# Replacements in an antibody Fv modelled against a Lysinibacillus CDI immunity protein domain

The target is a CDI immunity protein domain-containing protein from Lysinibacillus.

Target sequence: MRTLMEIENPMVLGRIDYPDAPYEPAVSFEMHDDFGSFIACGDVYFEIGDALIHIDNISDYLAAGYKDYTTYDMSDSKVIEYVEKHYGFAHTKK

Starting Fv, numbered sequentially along its heavy (H:) and light (L:) chains: VH: QVQLQQSGPRLVRPSQTLSLTCAISGDSVSSTSSDWSWIRQSPSRGLEWLGRTFYRSSWRNDYAVSVKSRITVNPDTSRNQFTLQLNSVTPEDTALYYCARRWNKDGPIYFDYWGQGTLVTVSS VL: QSALTQPASVSGSPGQSITISCTGTSSNIFYVNFVTWYQQHPDKAPKVLLYYADTRASGVSSRFSGSKSGNTASLTISGLQAEDQADYHCSSFAKGSWLVFGGGTKLTVL

Structure prediction before any mutation:
Amino acid sequence: MRTLMEIENPMVLGRIDYPDAPYEPAVSFEMHDDFGSFIACGDVYFEIGDALIHIDNISDYLAAGYKDYTTYDMSDSKVIEYVEKHYGFAHTKK
Amino acid sequence: QVQLQQSGPRLVRPSQTLSLTCAISGDSVSSTSSDWSWIRQSPSRGLEWLGRTFYRSSWRNDYAVSVKSRITVNPDTSRNQFTLQLNSVTPEDTALYYCARRWNKDGPIYFDYWGQGTLVTVSS
Amino acid sequence: QSALTQPASVSGSPGQSITISCTGTSSNIFYVNFVTWYQQHPDKAPKVLLYYADTRASGVSSRFSGSKSGNTASLTISGLQAEDQADYHCSSFAKGSWLVFGGGTKLTVL
């Protein structure tokens, strides 16, 4: 039985993975946010509905989509707190 | 007052690398309030954003999909400049090349300062 | 090929109003609320007029205004003047690329 990660990383097909694995292996595909920015291991990104947004682009995303300019002068930790309170989920790329 | 001064060759042969430099005065290439871009313009395709470099907690790059496999944009903090390298050029890369700054503390995505432009011809 | 579609040219007489459109293509997801308009005179770099579709940049005349509807942003120039003869460009975010431009519009003042 393939259990955890088969659908998103062909390099691990010899290991049994299945579709909604909670975590992709370290050799998974390059990950990019909705603006085309690369999301490296250790980077923070946000899930807001179907959008994935790198922390470097989140202020522009909130301004464009919601006319919310609040985060432009915030530290990263305050941005994370704000976005999780009002919009979506923060993740750190593993 | 911010000024961007471009330099580099105007003629490049097909298959070679196009290299341009943008020297900055009145701001720092490592400023966390700025993004540094290369943009080109041709009669057939108009303006095209090519890529940017910027510093936050580390140096970052974003590249346009159309050139992602061939482009590098690098900062040079010791000379306060940034460069464009575009590999494997063809005559379709003939264009007027600009460097430009975006000030990212005001929110809007627009370029407030531009270099003077460099017309690069790719021809045998 | 441009991710944003603009008319190639527009003309008008002094004192008239003209409108230039900027429409996303079906192959690109773009953000109409993030449209920026630039004016470019011959042999010069572009200069910003509007951002966020309808907000004027500092020092820009109120003769320049913007609007949006659906997948289209519009730049309107009222009280057309000879010095408005220039190229006009729109830009915005598009999925998979940080920034894209329209093909540009040449405005002729007759």
């Amino acid at each position: 039985m393939r259990t955890l990660m088969e659908i998103e990383n062909p390099m691990v097909l010899g290991r049994i993975d299945y579709p909604d694995a909670p975590y992709e292996p370290a050799v998974s595909f390059e990950m990019h946010d909705d603006f085309g920015s690369f999301i490296a291991c250790g980077d923070v990104y946000f899930e807001i509905g179907d959008a994935l947004i790198h922390i470097d682009n989140i202020s522009d995303y909130l301004a464009a989509g919601y006319k919310d300019y609040t985060t432009y002068d915030m530290s990263d930790s305050k941005v994370i707190e704000y976005v999780e309170k009002h919009y979506g989920f923060a993740h750190t790329k593993k | 007052q911010v000024q961007l001064q471009q330099s580099g060759p105007r003629l490049v042969r097909p298959s070679q690398t196009l290299s341009l430099t943008c020297a900055i005065s009145g701001d720092s290439v490592s400023s966390t309030s700025s993004d540094w871009s290369w943009i080109r313009q041709s009669p057939s395709r108009g303006l095209e954003w090519l890529g940017r470099t910027f510093y936050r907690s580390s140096w970052r790059n974003d590249y346009a999909v159309s050139v992602k496999s061939r482009i590098t944009v690098n900062p040079d903090t010791s000379r306060n400049q940034f460069t464009l390298q575009l590999n494997s050029v063809t005559p379709e890369d003939t264009a007027l090349y600009y460097c430009a700054r975006r000030w990212n503390k005001d929110g809007p995505i627009y370029f407030d300062y531009w270099g003077q432009g460099t017309l690069v011809t790719v021809s045998s | 090929q441009s991710a944003l579609t603009q008319p190639a040219s527009v003309s008008g007489s002094p004192g008239q109003s003209i409108t230039i459109s900027c429409t996303g293509t079906s192959s690109n997801i773009f953000y109409v609320n993030f449209v920026t308009w630039y004016q470019q005179h011959p042999d010069k770099a572009p200069k910003v007029l509007l951002y966020y579709a309808d907000t004027r940049a500092s020092g820009v005349s109120s003769r320049f205004s913007g609007s949006k509807s659906g997948n289209t942003a519009s730049l309107t120039i009222s009280g057309l003047q000879a010095e408005d003869q220039a190229d006009y460009h729109c830009s915005s975010f598009a999925k998979g690329s940080w920034l894209v431009f329209g093909g540009g519009t040449k405005l002729t003042v007759l």

Every structure and outcome here is a computed view of the interface, and none has been measured at the bench.

## Round 1: H:Arg60 to Ser and L:Tyr52 to Leu

With H:Arg60 changed to Ser and L:Tyr52 to Leu, the Fv is predicted to bind less readily than the starting design, which remains the current lead. H:Arg60, in CDR-H2, forms salt bridges with target Asp43 and Asp56 and a hydrogen bond to His54, while L:Tyr52, in CDR-L2, rests against target Ala63 and Tyr69.

The variant cannot be placed reliably. Serine has neither the reach nor the charge to bridge those carboxylates, which is a plausible cause, but the leucine may contribute too.

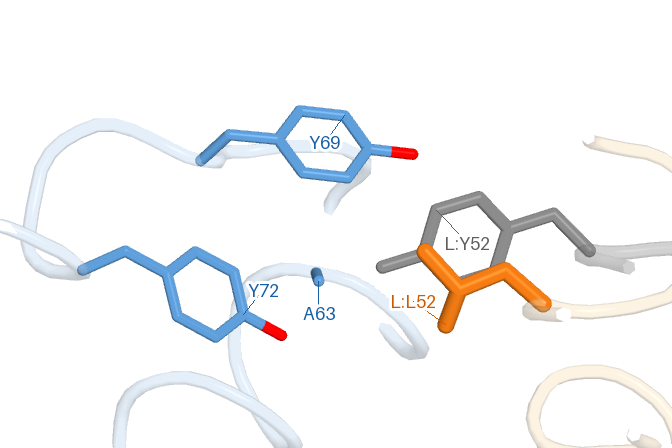
L:Tyr52 to Leu, with the old side chain gray, the new one orange, and target Ala63, Tyr69 and Tyr72 blue. In every panel, a dashed line is a polar contact in that particular model; the discussion ignores those that don't recur across predictions.

## Round 2: L:Lys95 to Arg

The L:Lys95 to Arg variant is predicted to bind about as well as the current lead. The lysine, in CDR-L3, lies against target Asp34, and arginine keeps that contact while adding a salt bridge. Perhaps the ion pair only repays the cost of displacing water. The lysine is kept.

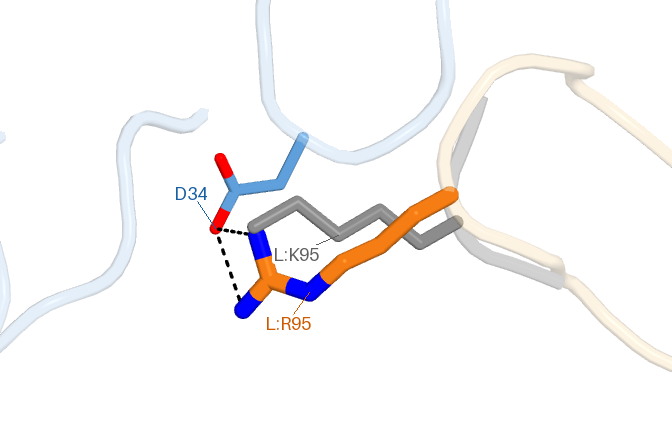
L:Lys95 to Arg beside target Asp34.

## Round 3: H:Ile109 to Pro

Replacing H:Ile109 with Pro is expected to raise affinity, and this variant becomes the current lead. The isoleucine, in CDR-H3, leans on target Asp60, whereas proline makes no persistent contact with the target, so no new interaction at this position explains the gain. Proline may stiffen the loop in a useful shape, or the carboxylate may be better off without a hydrophobic neighbor.

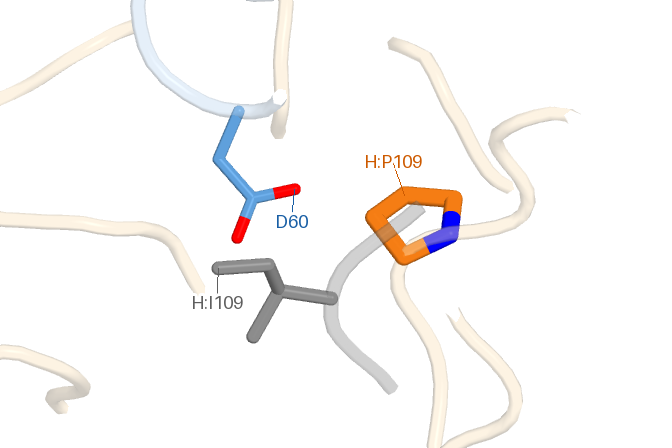
H:Ile109 to Pro, shown with target Asp60.

## Round 4: H:Phe54 to Asn and L:Asn33 to Ile

Introducing H:Phe54 to Asn and L:Asn33 to Ile sharply decreases predicted affinity, and both are discarded. In the current lead, the CDR-H2 phenylalanine sits against target Asp56, and L:Asn33, in CDR-L1, just grazes target Ala64 and Lys67.

There is no dependable pose for the variant. Losing the broad ring could hurt, as could exchanging a polar amide for a branched hydrocarbon, and the paired change cannot separate them.

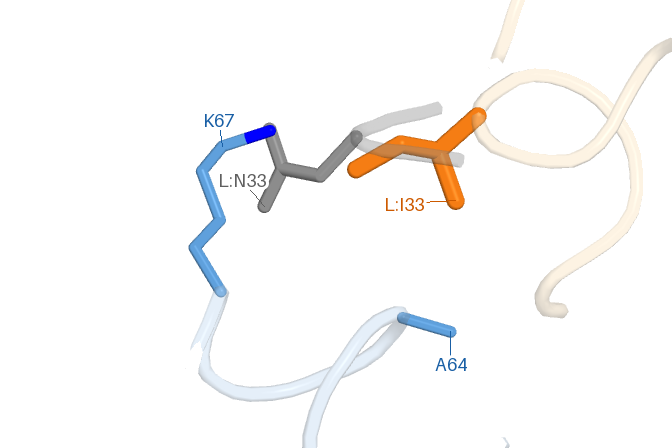
L:Asn33 to Ile near target Ala64 and Lys67.

## Round 5: H:Gly107 to His and L:Gly96 to Asn

Set the variant with H:Gly107 to His and L:Gly96 to Asn against the current lead, and the two are predicted to bind about the same. H:Gly107, in CDR-H3, only brushes target Tyr72, and histidine finds no lasting partner. L:Gly96, in CDR-L3, hydrogen-bonds to target Asp34 from main chain to main chain. Asparagine preserves that bond, presumably because it needs no particular side chain. Neither replacement is adopted.

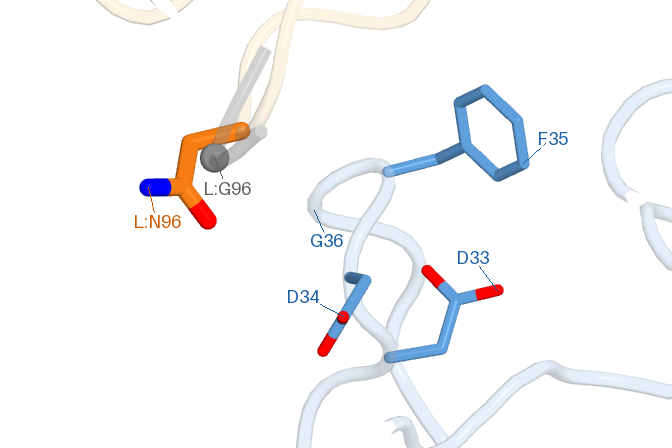
L:Gly96 to Asn alongside target Asp33, Asp34, Phe35 and Gly36.

## Round 6: H:Arg60 to Phe and H:Gly107 to Lys

Carrying H:Arg60 to Phe and H:Gly107 to Lys, the Fv forms a far weaker modelled interaction than the current lead, which stands. Here the arginine pairs with target Asp43 and Asp56, packs against and hydrogen-bonds to His54, and also bonds to the Phe38 backbone. H:Gly107 has only its faint touch on target Tyr72.

The variant's placement is uncertain. A phenyl ring offers bulk without charge or hydrogen-bond donors, so the lost arginine is the likelier cause, although the lysine is not tested alone.

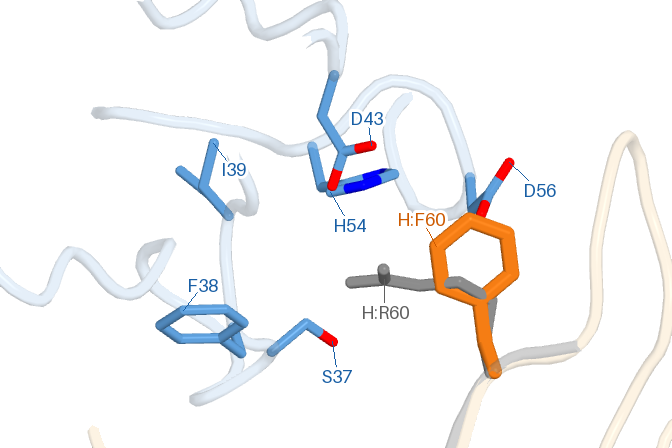
H:Arg60 to Phe, with the variant laid onto the earlier design's pose, among target residues including Phe38, Asp43, His54 and Asp56.

## Round 7: H:Trp103 to Asp and H:Asn104 to Gly

With H:Trp103 changed to Asp and H:Asn104 to Gly, the Fv is predicted to bind less readily, so the pair is dropped. Neither tryptophan nor aspartate holds a target contact at this CDR-H3 position. H:Asn104 skims target Tyr72, and glycine skims both Tyr72 and Asp60.

The larger changes are remote. H:Arg52 loses its hydrogen bond to target Asn57, L:Phe34 trades target Ala63 for Phe35, and H:Lys68 gains a salt bridge to target Glu30. This suggests that altering the loop shifts how the whole Fv sits.

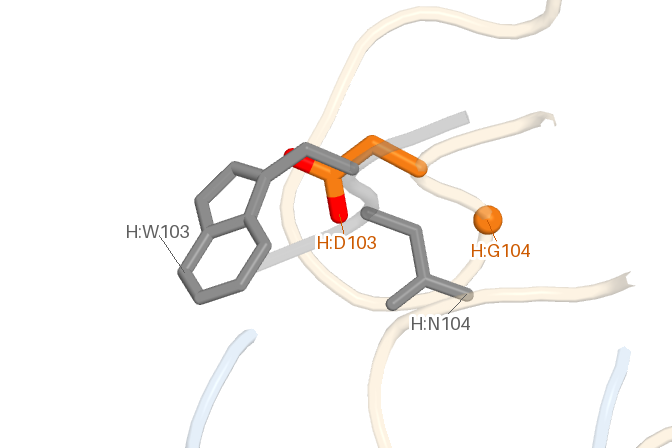
H:Trp103 to Asp and H:Asn104 to Gly, with no target residue near enough to draw.

## Round 8: L:Trp98 to Met

The L:Trp98 to Met variant is predicted to bind worse and is not kept. This CDR-L3 tryptophan both packs against target Phe35 and shares a main-chain hydrogen bond with it. Methionine yields no trustworthy pose, but as the only replacement it accounts for the loss. A flexible chain is probably a poor substitute for the rigid, flat indole.

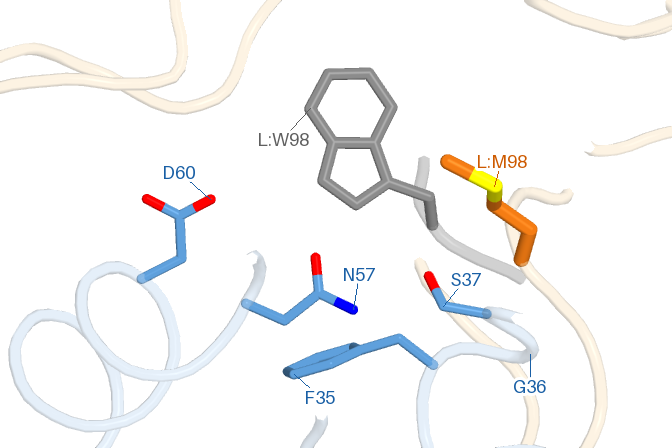
L:Trp98 to Met with target Phe35, Gly36, Ser37, Asn57 and Asp60.

## Round 9: H:Asp106 to Gly

Replacing H:Asp106 with Gly is expected to lower affinity, leaving the current lead in place. Either residue at this CDR-H3 position makes only glancing contact with target Tyr72, though in the variant L:Phe34 comes away from target Ala63. The local contacts explain little; glycine may simply loosen the loop.

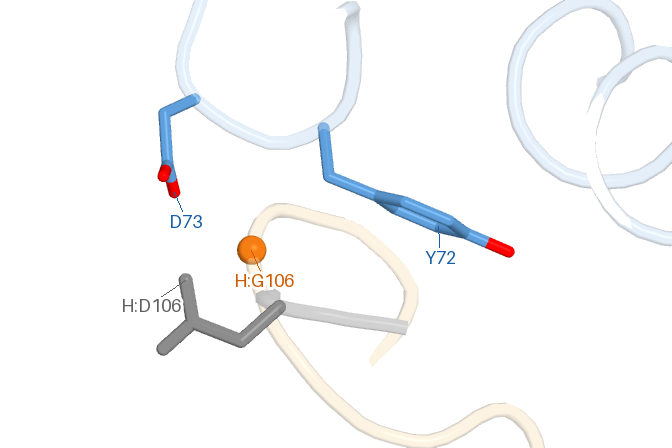
H:Asp106 to Gly near target Tyr72 and Asp73.

## Round 10: L:Tyr52 to Arg and L:Ser97 to Gln

Introducing L:Tyr52 to Arg and L:Ser97 to Gln greatly increases predicted affinity, and both enter the current lead. Arginine lies against target Tyr69 as the tyrosine did, a role that suits its long chain and flat guanidinium. In CDR-L3, glutamine extends the serine's light contact with target Phe35 to Gly36.

These modest local changes come with a rearrangement at CDR-L1: L:Tyr31 now meets target Tyr61 and L:Asn33 meets target Lys67, while L:Phe34 leaves target Asp60. Better seating of the light chain may explain the gain, but neither replacement can be credited alone.

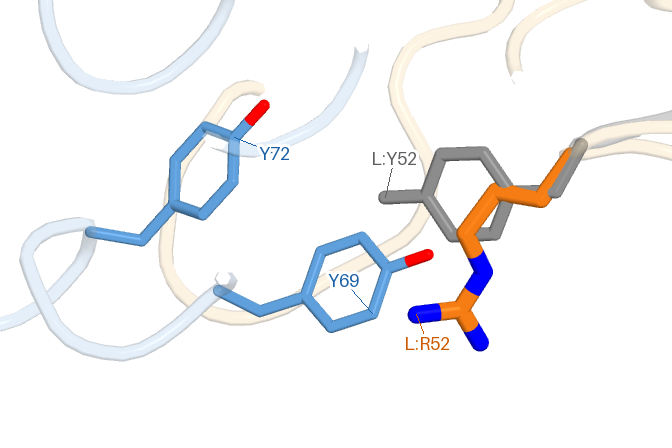
L:Tyr52 to Arg beside target Tyr69 and Tyr72.

## Round 11: H:Asp106 to Gly and L:Trp98 to Met

Against the current lead, the variant with H:Asp106 to Gly and L:Trp98 to Met is predicted to bind far more weakly, and it is set aside. Glycine removes a close approach of like charges with target Asp73 and makes a main-chain hydrogen bond to target Tyr72. Methionine retains the tryptophan's packing and backbone bond with target Phe35.

Locally that looks harmless, but H:Arg60 loses its bond to the target Phe38 backbone and L:Tyr31 leaves target Tyr61. New packing by L:Asn33 and L:Phe34 apparently does not compensate. Each replacement was also unfavorable by itself.

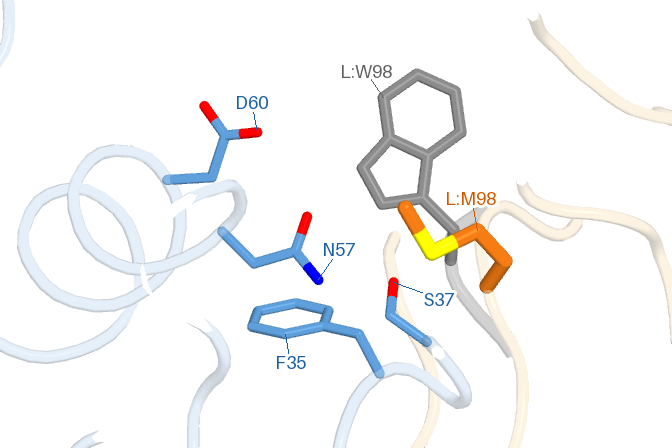
L:Trp98 to Met with target Phe35, Ser37, Asn57 and Asp60.

## Round 12: L:Thr55 to Lys and L:Trp98 to Met

Carrying L:Thr55 to Lys and L:Trp98 to Met, the Fv has a much weaker computed interaction than the current lead, which is retained. Neither threonine nor lysine engages the target steadily from CDR-L2, and methionine again keeps the contacts with target Phe35.

Across the interface, H:Lys68 picks up target Glu30 and His32, but H:Arg56 leaves target Asp56, and H:Arg60 loses its backbone bond to target Phe38 and its packing against His54. The tryptophan may help hold CDR-H2 against the target, though an effect of the new lysine cannot be excluded.

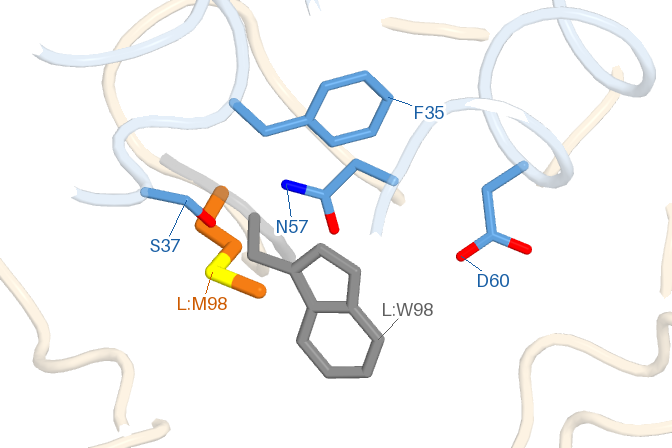
L:Trp98 to Met, drawn among target Phe35, Ser37, Asn57 and Asp60.

## Round 13: H:Asp106 to Ser and L:Tyr31 to Gly

With H:Asp106 changed to Ser and L:Tyr31 to Gly, the Fv is predicted to bind more readily and becomes the current lead. Where the aspartate faced the like charge of target Asp73, serine hydrogen-bonds to that residue, including through the backbone. Glycine also removed the charge yet fared worse, so any benefit here probably involves serine's hydroxyl or its more restrained main chain.

In CDR-L1, L:Tyr31 had covered target Phe35, Tyr61 and Ala64, and glycine scarcely reaches Ala64. Its neighbor L:Phe30 takes over, settling against target Asp34, Phe35 and Tyr61. Either site, or both, could supply the gain.

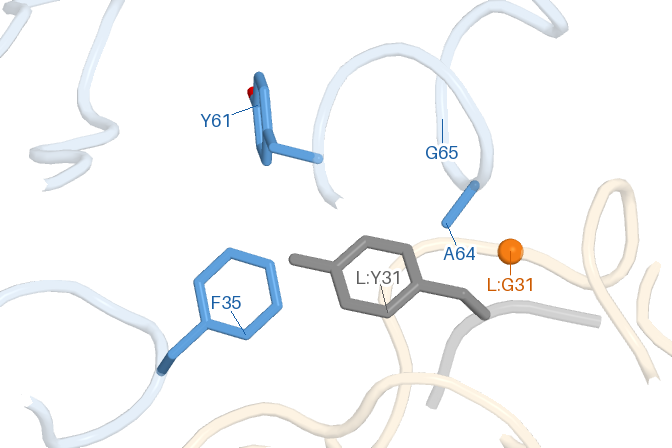
L:Tyr31 to Gly near target Phe35, Tyr61, Ala64 and Gly65.

## Round 14: H:Arg60 to Ala and L:Gly96 to Tyr

The variant with H:Arg60 to Ala and L:Gly96 to Tyr is predicted to bind far worse and is rejected. No reliable pose emerges, but alanine cannot reproduce the arginine's salt bridge to target Asp56 or its hydrogen bonds to His54 and the Phe38 backbone. L:Gly96, bonded to the main chain of target Asp34, tolerated asparagine earlier, although the larger tyrosine might carry a penalty of its own.

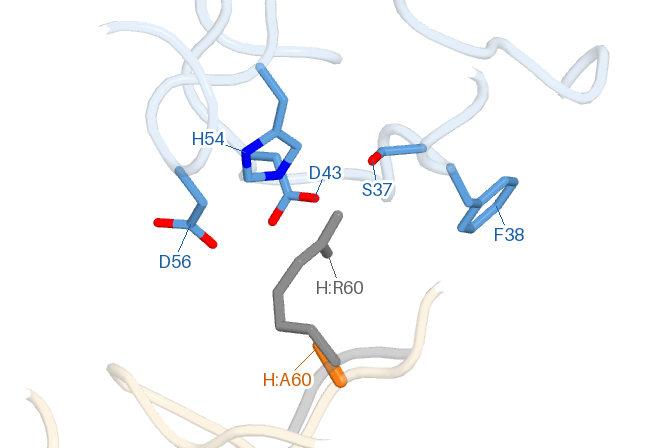
H:Arg60 to Ala, with the variant laid onto the earlier design's pose, beside target Ser37, Phe38, Asp43, His54 and Asp56.

## Round 15: H:Arg102 to Leu

Replacing H:Arg102 with Leu is expected to lower affinity severely, so the arginine stays. From CDR-H3 it forms a salt bridge with target Asp60, and without it the complex has no well-defined arrangement. Leucine presumably leaves that carboxylate in the interface without its countercharge.

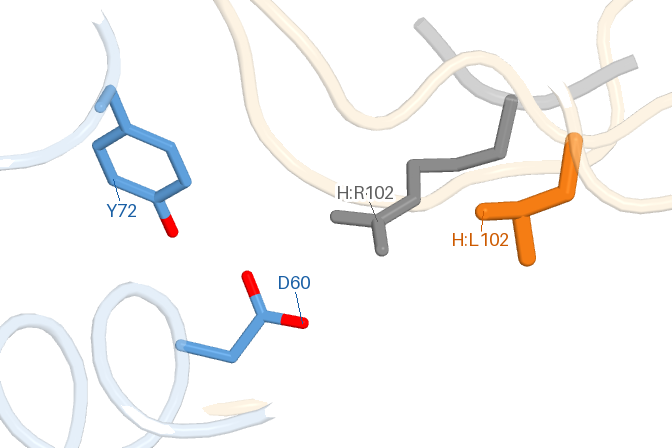
H:Arg102 to Leu with target Asp60 and Tyr72.

## The final design

The best design is the one from round 13, predicted to bind far better than the start and modelled with a confident interface. It carries H:Asp106 to Ser, H:Ile109 to Pro, L:Tyr31 to Gly, L:Tyr52 to Arg and L:Ser97 to Gln.

Final sequence: VH: QVQLQQSGPRLVRPSQTLSLTCAISGDSVSSTSSDWSWIRQSPSRGLEWLGRTFYRSSWRNDYAVSVKSRITVNPDTSRNQFTLQLNSVTPEDTALYYCARRWNKSGPPYFDYWGQGTLVTVSS VL: QSALTQPASVSGSPGQSITISCTGTSSNIFGVNFVTWYQQHPDKAPKVLLYRADTRASGVSSRFSGSKSGNTASLTISGLQAEDQADYHCSSFAKGQWLVFGGGTKLTVL

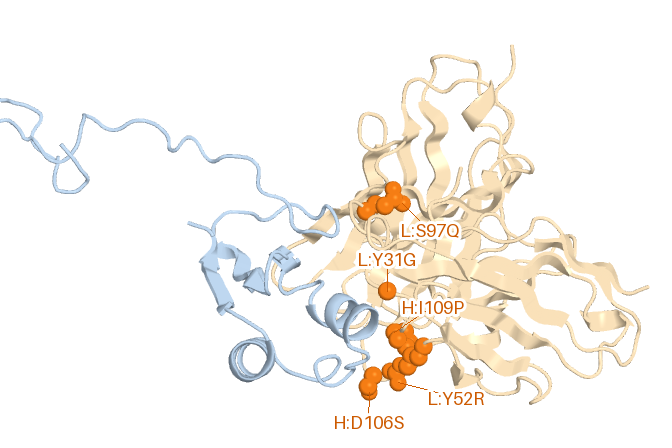
The whole final complex, with the target pale blue, the Fv pale orange, and side chains that differ from the start as orange spheres.

## What this target wants from a binder

The predictions favor arginines facing the target's acidic residues: H:Arg102 at Asp60, and H:Arg60 at Asp56 and the nearby His54. The first is tested alone, while the second is lost only in paired changes, all unfavorable. Opposite target Asp73, a small neutral hydrogen-bond donor such as H:Ser106 appears preferable to another acid.

They also favor aromatic packing, with L:Trp98 and L:Phe30 around target Phe35, L:Phe34 over target Ala63, Ala64, Tyr69 and Tyr72, and probably H:Phe54 against target Asp56. The backbone from L:Gly96 to L:Trp98 pairs with that of target Asp34 and Phe35. H:Pro109 helps without steady contact, and L:Arg52 and L:Gln97 are supported as a pair.

The predictions argue against removing H:Arg60 or H:Arg102, exchanging L:Trp98 for methionine, putting glycine in place of H:Ser106, or changing H:Trp103 and H:Asn104 together to Asp and Gly. Even CDR-H3 residues that hardly meet the target can matter to the modelled fit.